Our target was a VOC family protein from Paenibacillus, and the binder was an antibody Fv with a heavy chain (HC) and a light chain (LC), each numbered sequentially from its first residue.

Target sequence: MLVKGFNHLTINVKNLDKSLDFYTQILGLMIRHKGNKDPYLEWGTAWICLVEQENYSENIERKLGFDHIAFYIEEEYFMDAVKVLQENEVHIVRGPIQRGLGWTINFLDPDGIQLELHTSNLEERMKIWK

Starting Fv, and so the first working design: VH: QVQLVQSGAEVKKPGESVKVSCKASGYSIALGFIHWVRQAPGQGLEWMGWINAHYDETQYNEKFKGRVTITADKSTSTAYMELSSLRSEDTAVYYCARQALKRDYWGQGTTVTVSS VL: DIQMTQSPSSLSASVGDRVTITCKASQNEFIPLAWYQQKPGKAPKLLISSASTLASGVPSRFSGSGSGTDFTLTISSLQPEDFATYFCQQRSEDTSTFGQGTKVEIK

Structure prediction before any mutation:
Amino acid sequence: MLVKGFNHLTINVKNLDKSLDFYTQILGLMIRHKGNKDPYLEWGTAWICLVEQENYSENIERKLGFDHIAFYIEEEYFMDAVKVLQENEVHIVRGPIQRGLGWTINFLDPDGIQLELHTSNLEERMKIWK
Amino acid sequence: QVQLVQSGAEVKKPGESVKVSCKASGYSIALGFIHWVRQAPGQGLEWMGWINAHYDETQYNEKFKGRVTITADKSTSTAYMELSSLRSEDTAVYYCARQALKRDYWGQGTTVTVSS
Amino acid sequence: DIQMTQSPSSLSASVGDRVTITCKASQNEFIPLAWYQQKPGKAPKLLISSASTLASGVPSRFSGSGSGTDFTLTISSLQPEDFATYFCQQRSEDTSTFGQGTKVEIK
Repeated sequence: MLVKGFNHLTINVKNLDKSLDFYTQILGLMIRHKGNKDPYLEWGTAWICLVEQENYSENIERKLGFDHIAFYIEEEYFMDAVKVLQENEVHIVRGPIQRGLGWTINFLDPDGIQLELHTSNLEERMKIWK
Repeated sequence: QVQLVQSGAEVKKPGESVKVSCKASGYSIALGFIHWVRQAPGQGLEWMGWINAHYDETQYNEKFKGRVTITADKSTSTAYMELSSLRSEDTAVYYCARQALKRDYWGQGTTVTVSS
Repeated sequence: DIQMTQSPSSLSASVGDRVTITCKASQNEFIPLAWYQQKPGKAPKLLISSASTLASGVPSRFSGSGSGTDFTLTISSLQPEDFATYFCQQRSEDTSTFGQGTKVEIK
């Protein structure tokens, strides 16, 4: 298959008002399309779609499947982003952690979807990985 | 600590322009939205617009469209609001703000007085 | 644009009273709603975001509720330091608007 890259992520959310507040006011995402309870957000070059699903069950048990998604952030902004997450009492799963020459932080959105900010890329990671 | 520090008070005549600065320390304005809000004496809060410096995009309150310009300089972490063609009813305290869910940051306010 | 209408415009109450302030939106959209407290000569202070999320350091006597177009701020037991003006704000990314404010006076 001739795939050109990642296209978008769709996240089911319990309360769209709360999730929009989180993604825009804390993380700084732009709304590019509002839709009918299914807005499209942009984070750097990433396309993220939220879909409100009031009646879906919360899944708090650990199961096989999706664990987290990571987004690239320039190192010069990383510690300021950590500060924003901490000051807003965002649930930090782990970090900030230095991994080689890069930094990561993992946190949860309002519905427990795990997100990561990462300052390096695969090429740099492989230079120091045994 | 994160802090928003605004430029000092200004006295202007009708027809002039004013440009208020808002410097963020301990935080980069490139990470989110900076809002501008004004409050006339004895009146409520009035949203003027926002800038997202990462995208260099703005949105303005229709009331001020054509008179307000919001800009940002990411290298100095400073946002600016310029209001032109000033009128006496533009006399107000002007605030910049970084909105969030648990803790907002507001500038100290800049008093702009427009008198003939 | 979404208009926010607060009521009442002012009220007087005694220490210990339960106070309720309402805010109505002109349109039924996604309305991330915030509540602010403002004291004379000061910048507004965030009390509640996302209609019901209590901000850091805000006493638990403050609570928010509502969805759609109707929102309520409640102070369960009014304290002397709660004398202030209260504003709602809709935080739509296209625009934002504040309610006209509610002045709370202590008897």

Every structure and every outcome here was computed, not measured: each verdict on binding is a prediction resting on how a modelled interface scored.

The first variant carried two substitutions, HC Gly26→Val in CDR-H1 and LC Ser50→Arg in CDR-L2. The predicted effect was strongly negative, and the working design stayed as it was. Before the change, the backbone of HC Gly26 hydrogen-bonded to target Lys83, while LC Ser50 hydrogen-bonded to target Asp21 through both its backbone and its side chain. The variant had no dependable modelled pose, so its new contacts could not be read. Arginine's charge is opposite to that of Asp21, so charge alone doesn't explain the drop; the much larger side chain may have been the problem. The two substitutions came together, so neither can be blamed alone.

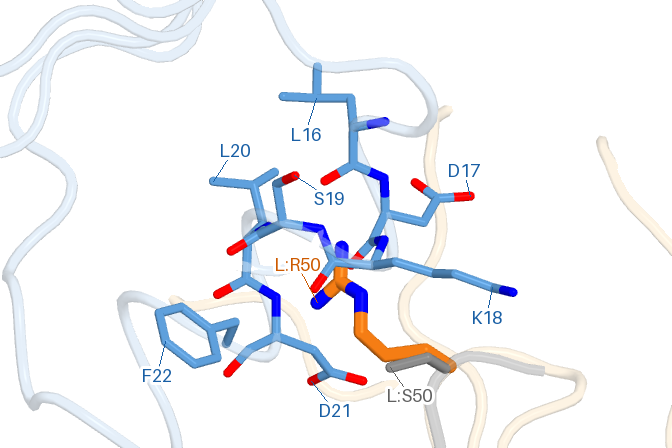
LC Ser50→Arg laid onto the earlier design's pose, with target residues including Asp17, Lys18 and Asp21; the old side chain is gray, the new one orange and the target's residues blue. Throughout, dashed lines are the polar contacts of just the one model drawn; a bond that most other predictions lack is treated as absent in the text.

Next came HC Ala100→Gly in CDR-H3 with LC Phe30→Leu in CDR-L1. No clear change was predicted, and the working design was kept. HC Ala100 had only grazed target Gln25 and Asn88, and glycine did the same. LC Phe30 had packed on target Leu16, Leu20, Lys34 and Lys37; leucine kept the two leucines and let go of the two lysines. A plausible reading is that the greasy part of that contact mattered most, and leucine preserved it.

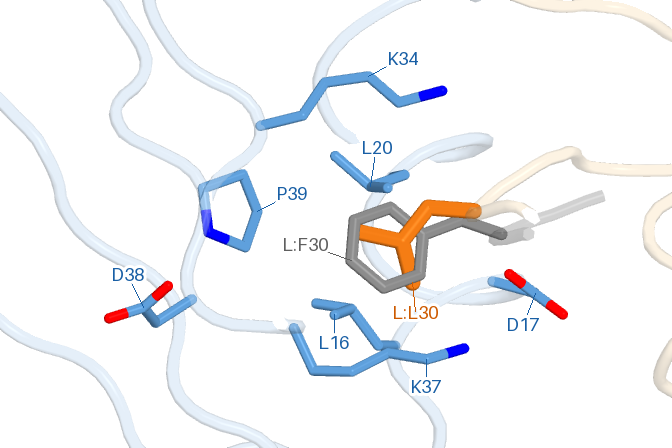
LC Phe30→Leu, with target residues including Leu16, Leu20, Lys34 and Lys37.

The following variant paired HC Glu57→Gln in CDR-H2 with HC Ala100→Ser in CDR-H3. It ranked lower, and was not carried forward. HC Glu57 had packed on target Met30 and formed a salt bridge with target Arg32. Glutamine kept the packing, but it has no charge, so the salt bridge was gone. HC Ser100 gained a hydrogen bond to target Asn88, which evidently didn't make up the difference. The lost charge pair is the likeliest cause, though the pairing leaves that unproven.

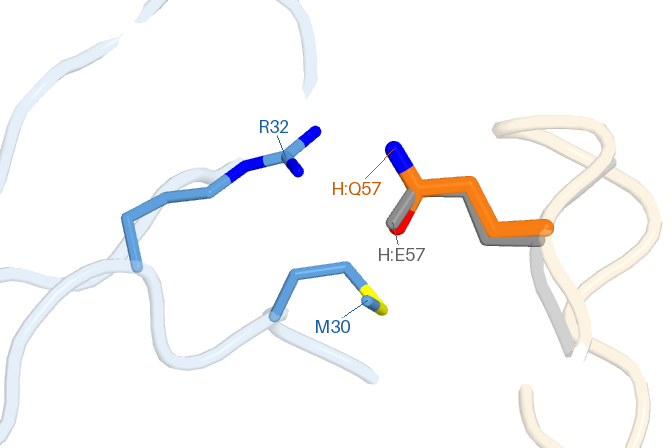
HC Glu57→Gln, with target residues Met30 and Arg32.

Then HC Arg98→Gln in CDR-H3 was combined with LC Ser56→Glu in CDR-L2. This variant ranked far lower, so the working design was unchanged. The side chain of HC Arg98 had reached the backbone of target Gln25 and Ile26 with hydrogen bonds, and LC Ser56 had hydrogen-bonded to target Glu89. The model gave no trustworthy pose for the new pair. Glutamine is shorter than arginine and may not have reached as far, but the shares of the two substitutions couldn't be separated.

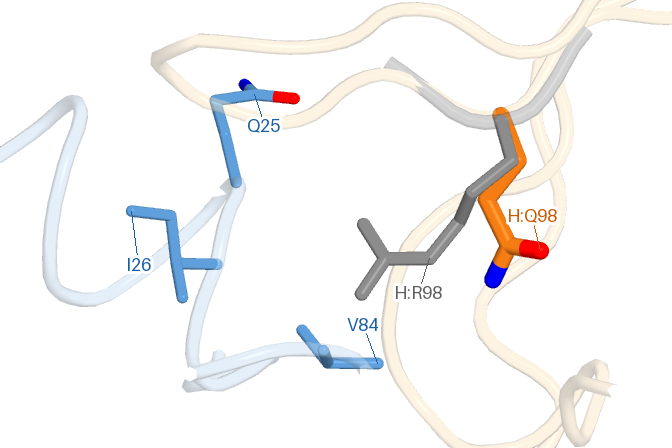
HC Arg98→Gln laid onto the earlier design's pose, with target residues Gln25, Ile26 and Val84.

HC Leu31→Tyr in CDR-H1 arrived with LC Arg91→Val in CDR-L3. The pair was predicted to weaken binding severely, and the working design stood. HC Leu31 had packed on target Tyr77, Asp80 and Ala81, against a helix. LC Arg91 had only skimmed target Asp21 and Gln25. With no reliable pose for the variant, the contacts couldn't show what went wrong. One possible factor is that valine removed a positive charge near the acidic Asp21.

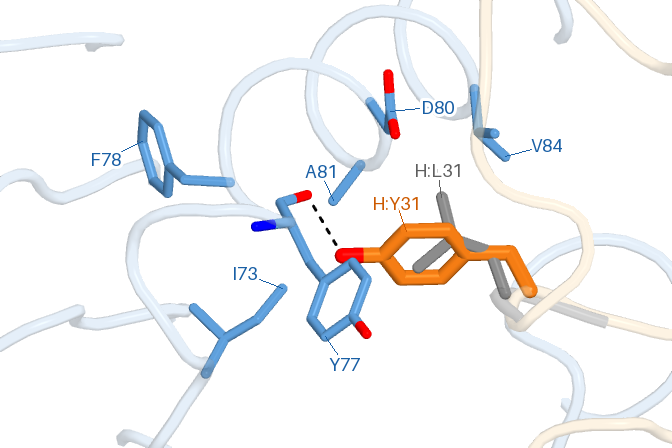
HC Leu31→Tyr, with target residues including Tyr77, Asp80, Ala81 and Val84.

Two neighbours in CDR-L1 changed together next: LC Phe30→Gly and LC Ile31→Tyr. The predicted effect was negligible, and the working design was retained. Glycine gave up all of the packing that LC Phe30 had made on target Leu16, Leu20, Lys34 and Lys37. The backbone hydrogen bond from LC Ile31 to target Asp17 also disappeared, leaving both new residues only brushing Asp17. On paper that is a real loss of contact, and the contacts don't explain why it cost so little. This edge of the interface seemed tolerant.

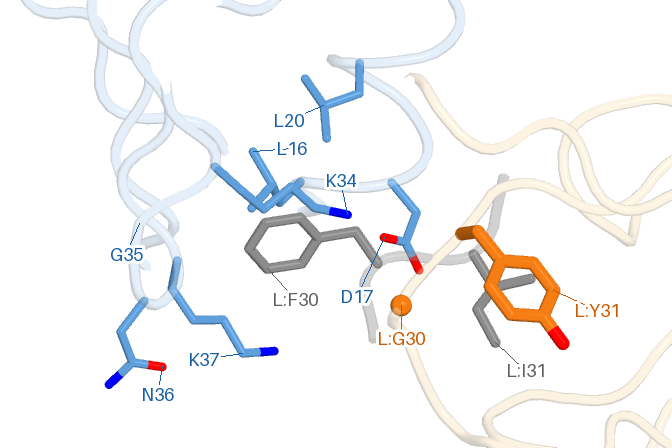
LC Phe30→Gly and LC Ile31→Tyr, with target residues including Leu16, Asp17, Leu20, Lys34 and Lys37.

HC Leu31 was substituted again, this time as HC Leu31→Ile, alongside LC Arg91→Phe. Again the variant ranked far lower, and nothing was carried forward. Isoleucine is as greasy as leucine and much the same size, so loss of hydrophobic character can't account for the result. The variant shared one feature with the earlier pair: the positive charge at LC 91, near target Asp21, was gone. That may have contributed, but no variant tested it alone, and the pose was again unreliable.

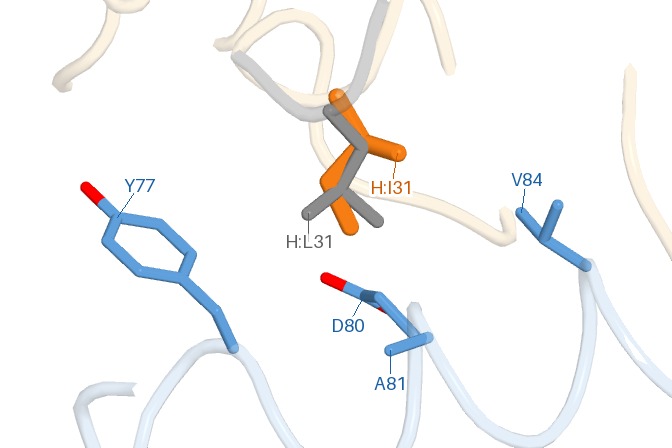
HC Leu31→Ile, with target residues Tyr77, Asp80, Ala81 and Val84.

HC Ser28→Asp in CDR-H1 was then tried with LC Ser50→Ile in CDR-L2. A large negative effect was predicted, and the working design remained. HC Ser28 had packed on target Tyr77 and hydrogen-bonded through its backbone to target Asp80; LC Ser50 had made its two kinds of hydrogen bond to target Asp21. No usable pose emerged. At LC 50, both arginine and now isoleucine had been much bulkier than serine, which suggests a site that favours a small residue. Each time, though, a second substitution was present.

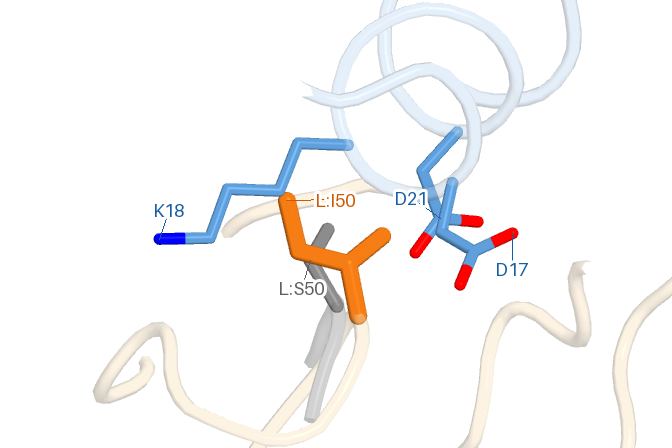
LC Ser50→Ile laid onto the earlier design's pose, with target residues Asp17, Lys18 and Asp21.

HC Ser28→Gly followed, with LC Ser49→Asp in the light-chain framework. This variant also ranked far lower, leaving the working design in place. LC Ser49 had lightly touched target Asp21, so aspartate would have put a second negative charge near the first. Repulsion is a reasonable inference. Whether glycine at HC 28 did harm of its own couldn't be told, because the pose was not dependable.

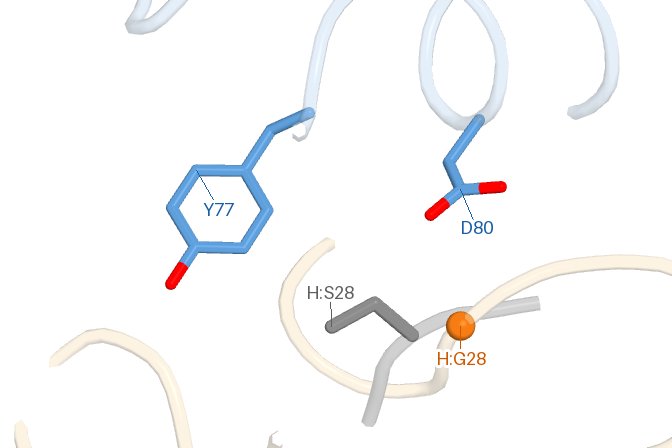
HC Ser28→Gly, with target residues Tyr77 and Asp80.

The next variant joined HC Gln99→Tyr in CDR-H3 to LC Phe30→Leu, seen earlier in other company. It ranked higher, and both substitutions entered the working design. HC Gln99 had barely met target Gln25; tyrosine packed on it. LC Leu30 again held target Leu16 and Leu20. Elsewhere, LC Arg91 gained a salt bridge with target Asp21, while LC Asp94 lost one with target Lys34. LC Phe30→Leu had shown no clear benefit beside HC Ala100→Gly, so the broader, aromatic tyrosine probably helped, without being proven the sole cause.

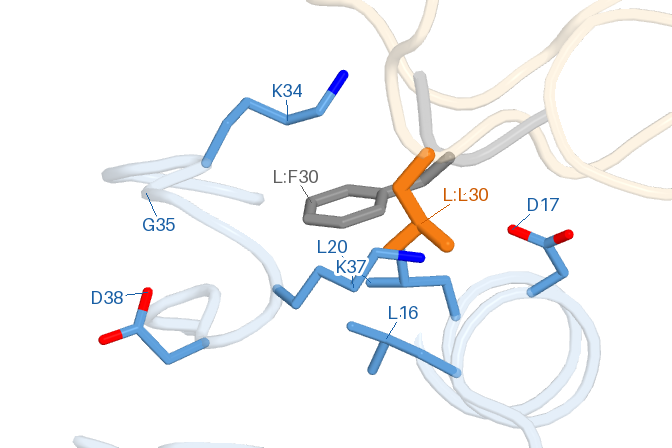
LC Phe30→Leu, with target residues including Leu16, Leu20, Lys34 and Lys37.

On that new background came HC Tyr99→Met with LC Ser56→Asn. The pair was predicted to weaken binding greatly, and the working design kept its tyrosine and serine. HC Met99 merely grazed target Gln25, where tyrosine had packed. LC Asn56 looked busy: it hydrogen-bonded to the backbone of target Glu87 and packed on target Glu89, in place of serine's hydrogen bond to Glu89. These modest shifts don't readily explain so large a fall.

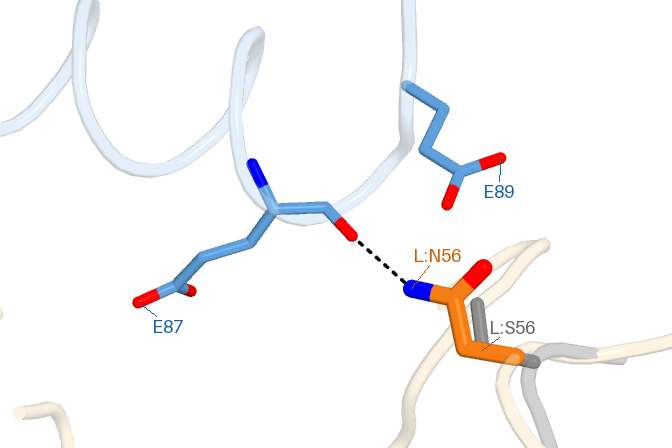
LC Ser56→Asn, with target residues Glu87 and Glu89.

Two aromatic residues of CDR-H1 were replaced next, HC Tyr27→Ser and HC Phe33→Leu. The variant ranked far lower, and the working design held. HC Tyr27 had packed on target Asp80, and HC Phe33 on target Gly28, Leu29 and Met30. Both substitutions removed an aromatic ring and shrank the side chain, so lost packing is a sensible inference, though the pose was too uncertain to confirm it or to divide the damage.

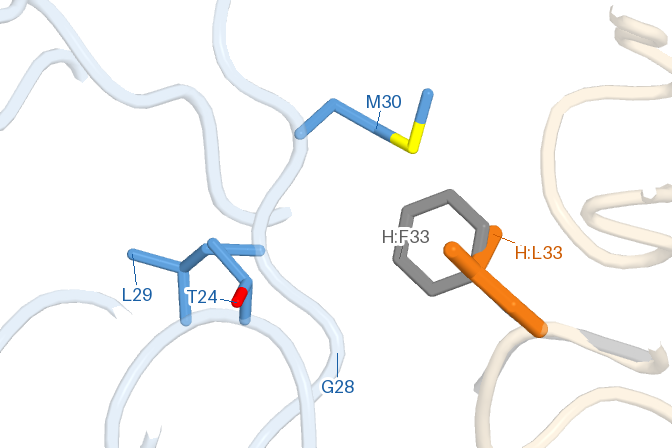
HC Phe33→Leu, with target residues Thr24, Gly28, Leu29 and Met30.

HC Leu101→Ile in CDR-H3 then came with LC Pro32→Ser in CDR-L1. Binding was predicted to strengthen, and both were carried forward. HC Ile101 still packed on target Asp21 and Ile26 and kept its backbone hydrogen bond to target Asn88, losing only its touch on target Phe22. LC Pro32 had packed on target Asp21; serine hydrogen-bonded to it instead. A polar side chain facing an acidic one is a plausible source of the gain, but the two substitutions were never separated.

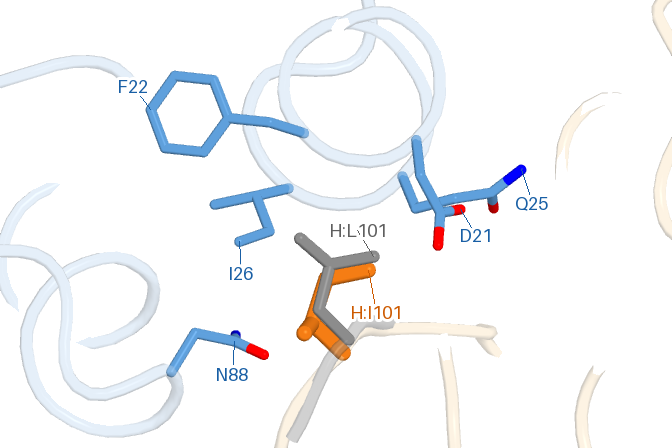
HC Leu101→Ile, with target residues Asp21, Phe22, Gln25, Ile26 and Asn88.

HC Ala100→Gly returned, now with LC Glu93→Gln in CDR-L3. The predicted effect was positive, and this pair too joined the working design. HC Gly100 grazed target Gln25 and Asn88 just as alanine had. LC Glu93 had packed on target Ile31 and Lys34; glutamine packed on target Met30 and Ile31, and its side chain added a hydrogen bond to the backbone of Ile31. That new bond is the clearest candidate for the gain, since the glycine had made no clear difference in its earlier pairing.

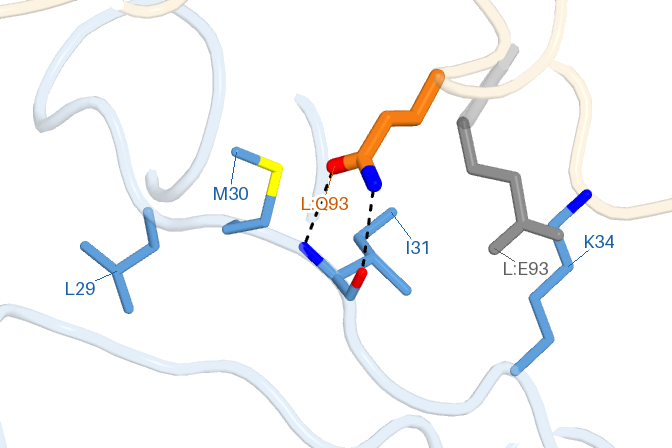
LC Glu93→Gln, with target residues Leu29, Met30, Ile31 and Lys34.

HC Tyr99→His and HC Ile101→His were tried together. The variant ranked lower, and the working design was left alone. HC His99 only skimmed target Gln25, and HC His101 kept target Ile26 and the backbone hydrogen bond to Asn88 but lost its packing on target Asp21. LC Arg91 regained a salt bridge with Asp21, yet the total still fell. Histidine is more polar than isoleucine, which may suit the contact with Ile26 less well.

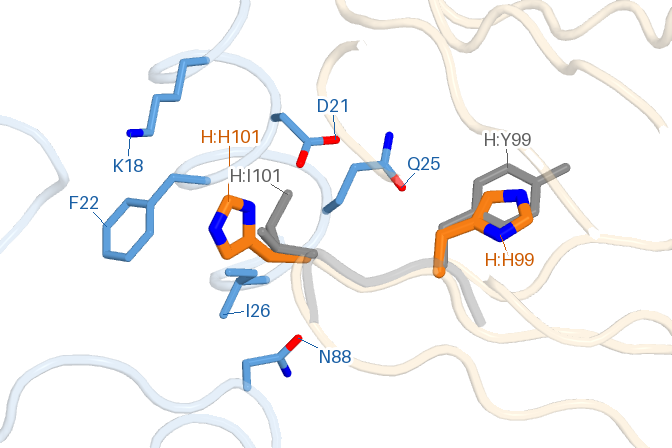
HC Tyr99→His and HC Ile101→His, with target residues including Asp21, Gln25, Ile26 and Asn88.

The best design overall was therefore the one carrying HC Tyr99, Gly100 and Ile101 with LC Leu30, Ser32 and Gln93. It was predicted to rank far above the start.

Final design: VH: QVQLVQSGAEVKKPGESVKVSCKASGYSIALGFIHWVRQAPGQGLEWMGWINAHYDETQYNEKFKGRVTITADKSTSTAYMELSSLRSEDTAVYYCARYGIKRDYWGQGTTVTVSS VL: DIQMTQSPSSLSASVGDRVTITCKASQNELISLAWYQQKPGKAPKLLISSASTLASGVPSRFSGSGSGTDFTLTISSLQPEDFATYFCQQRSQDTSTFGQGTKVEIK

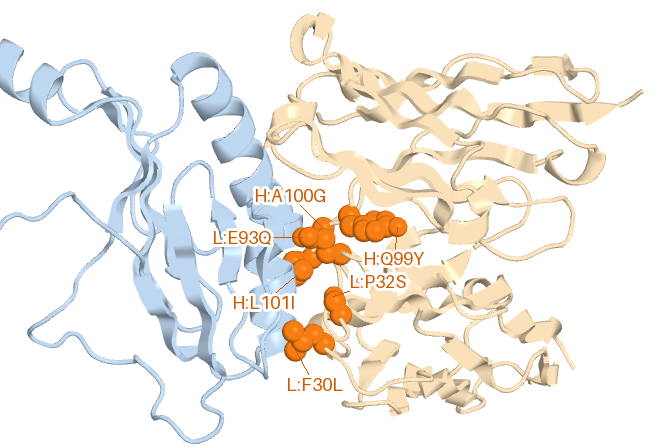
The whole final complex, target pale blue and binder pale orange, with the side chains that differ from the start shown as orange spheres.

So what did this target seem to want? The predictions favor a CDR-H3 that keeps HC Arg98 reaching the backbone of target Gln25 and Ile26, a tyrosine at HC 99 beside Gln25, and a greasy residue, leucine or isoleucine, at HC 101 against Ile26. In CDR-H2, they favor an acid at HC 57 to pair with target Arg32. In CDR-H1, they favor keeping Gly26, Tyr27, Ser28, Leu31 and Phe33, since every variant touching them fell sharply, always with a partner that shares the doubt.

On the light chain, small polar residues looked best around target Asp21 and Glu89: serine at LC 32, 50 and 56. Glutamine at LC 93 suited the strand at Met30 and Ile31, and LC 30 was forgiving, with leucine a good choice. The predictions advise against bulk at LC 50, an added negative charge at LC 49 near Asp21, and loss of the arginine at LC 91. Because every variant changed two residues, these are leanings to be tested one substitution at a time, not settled rules.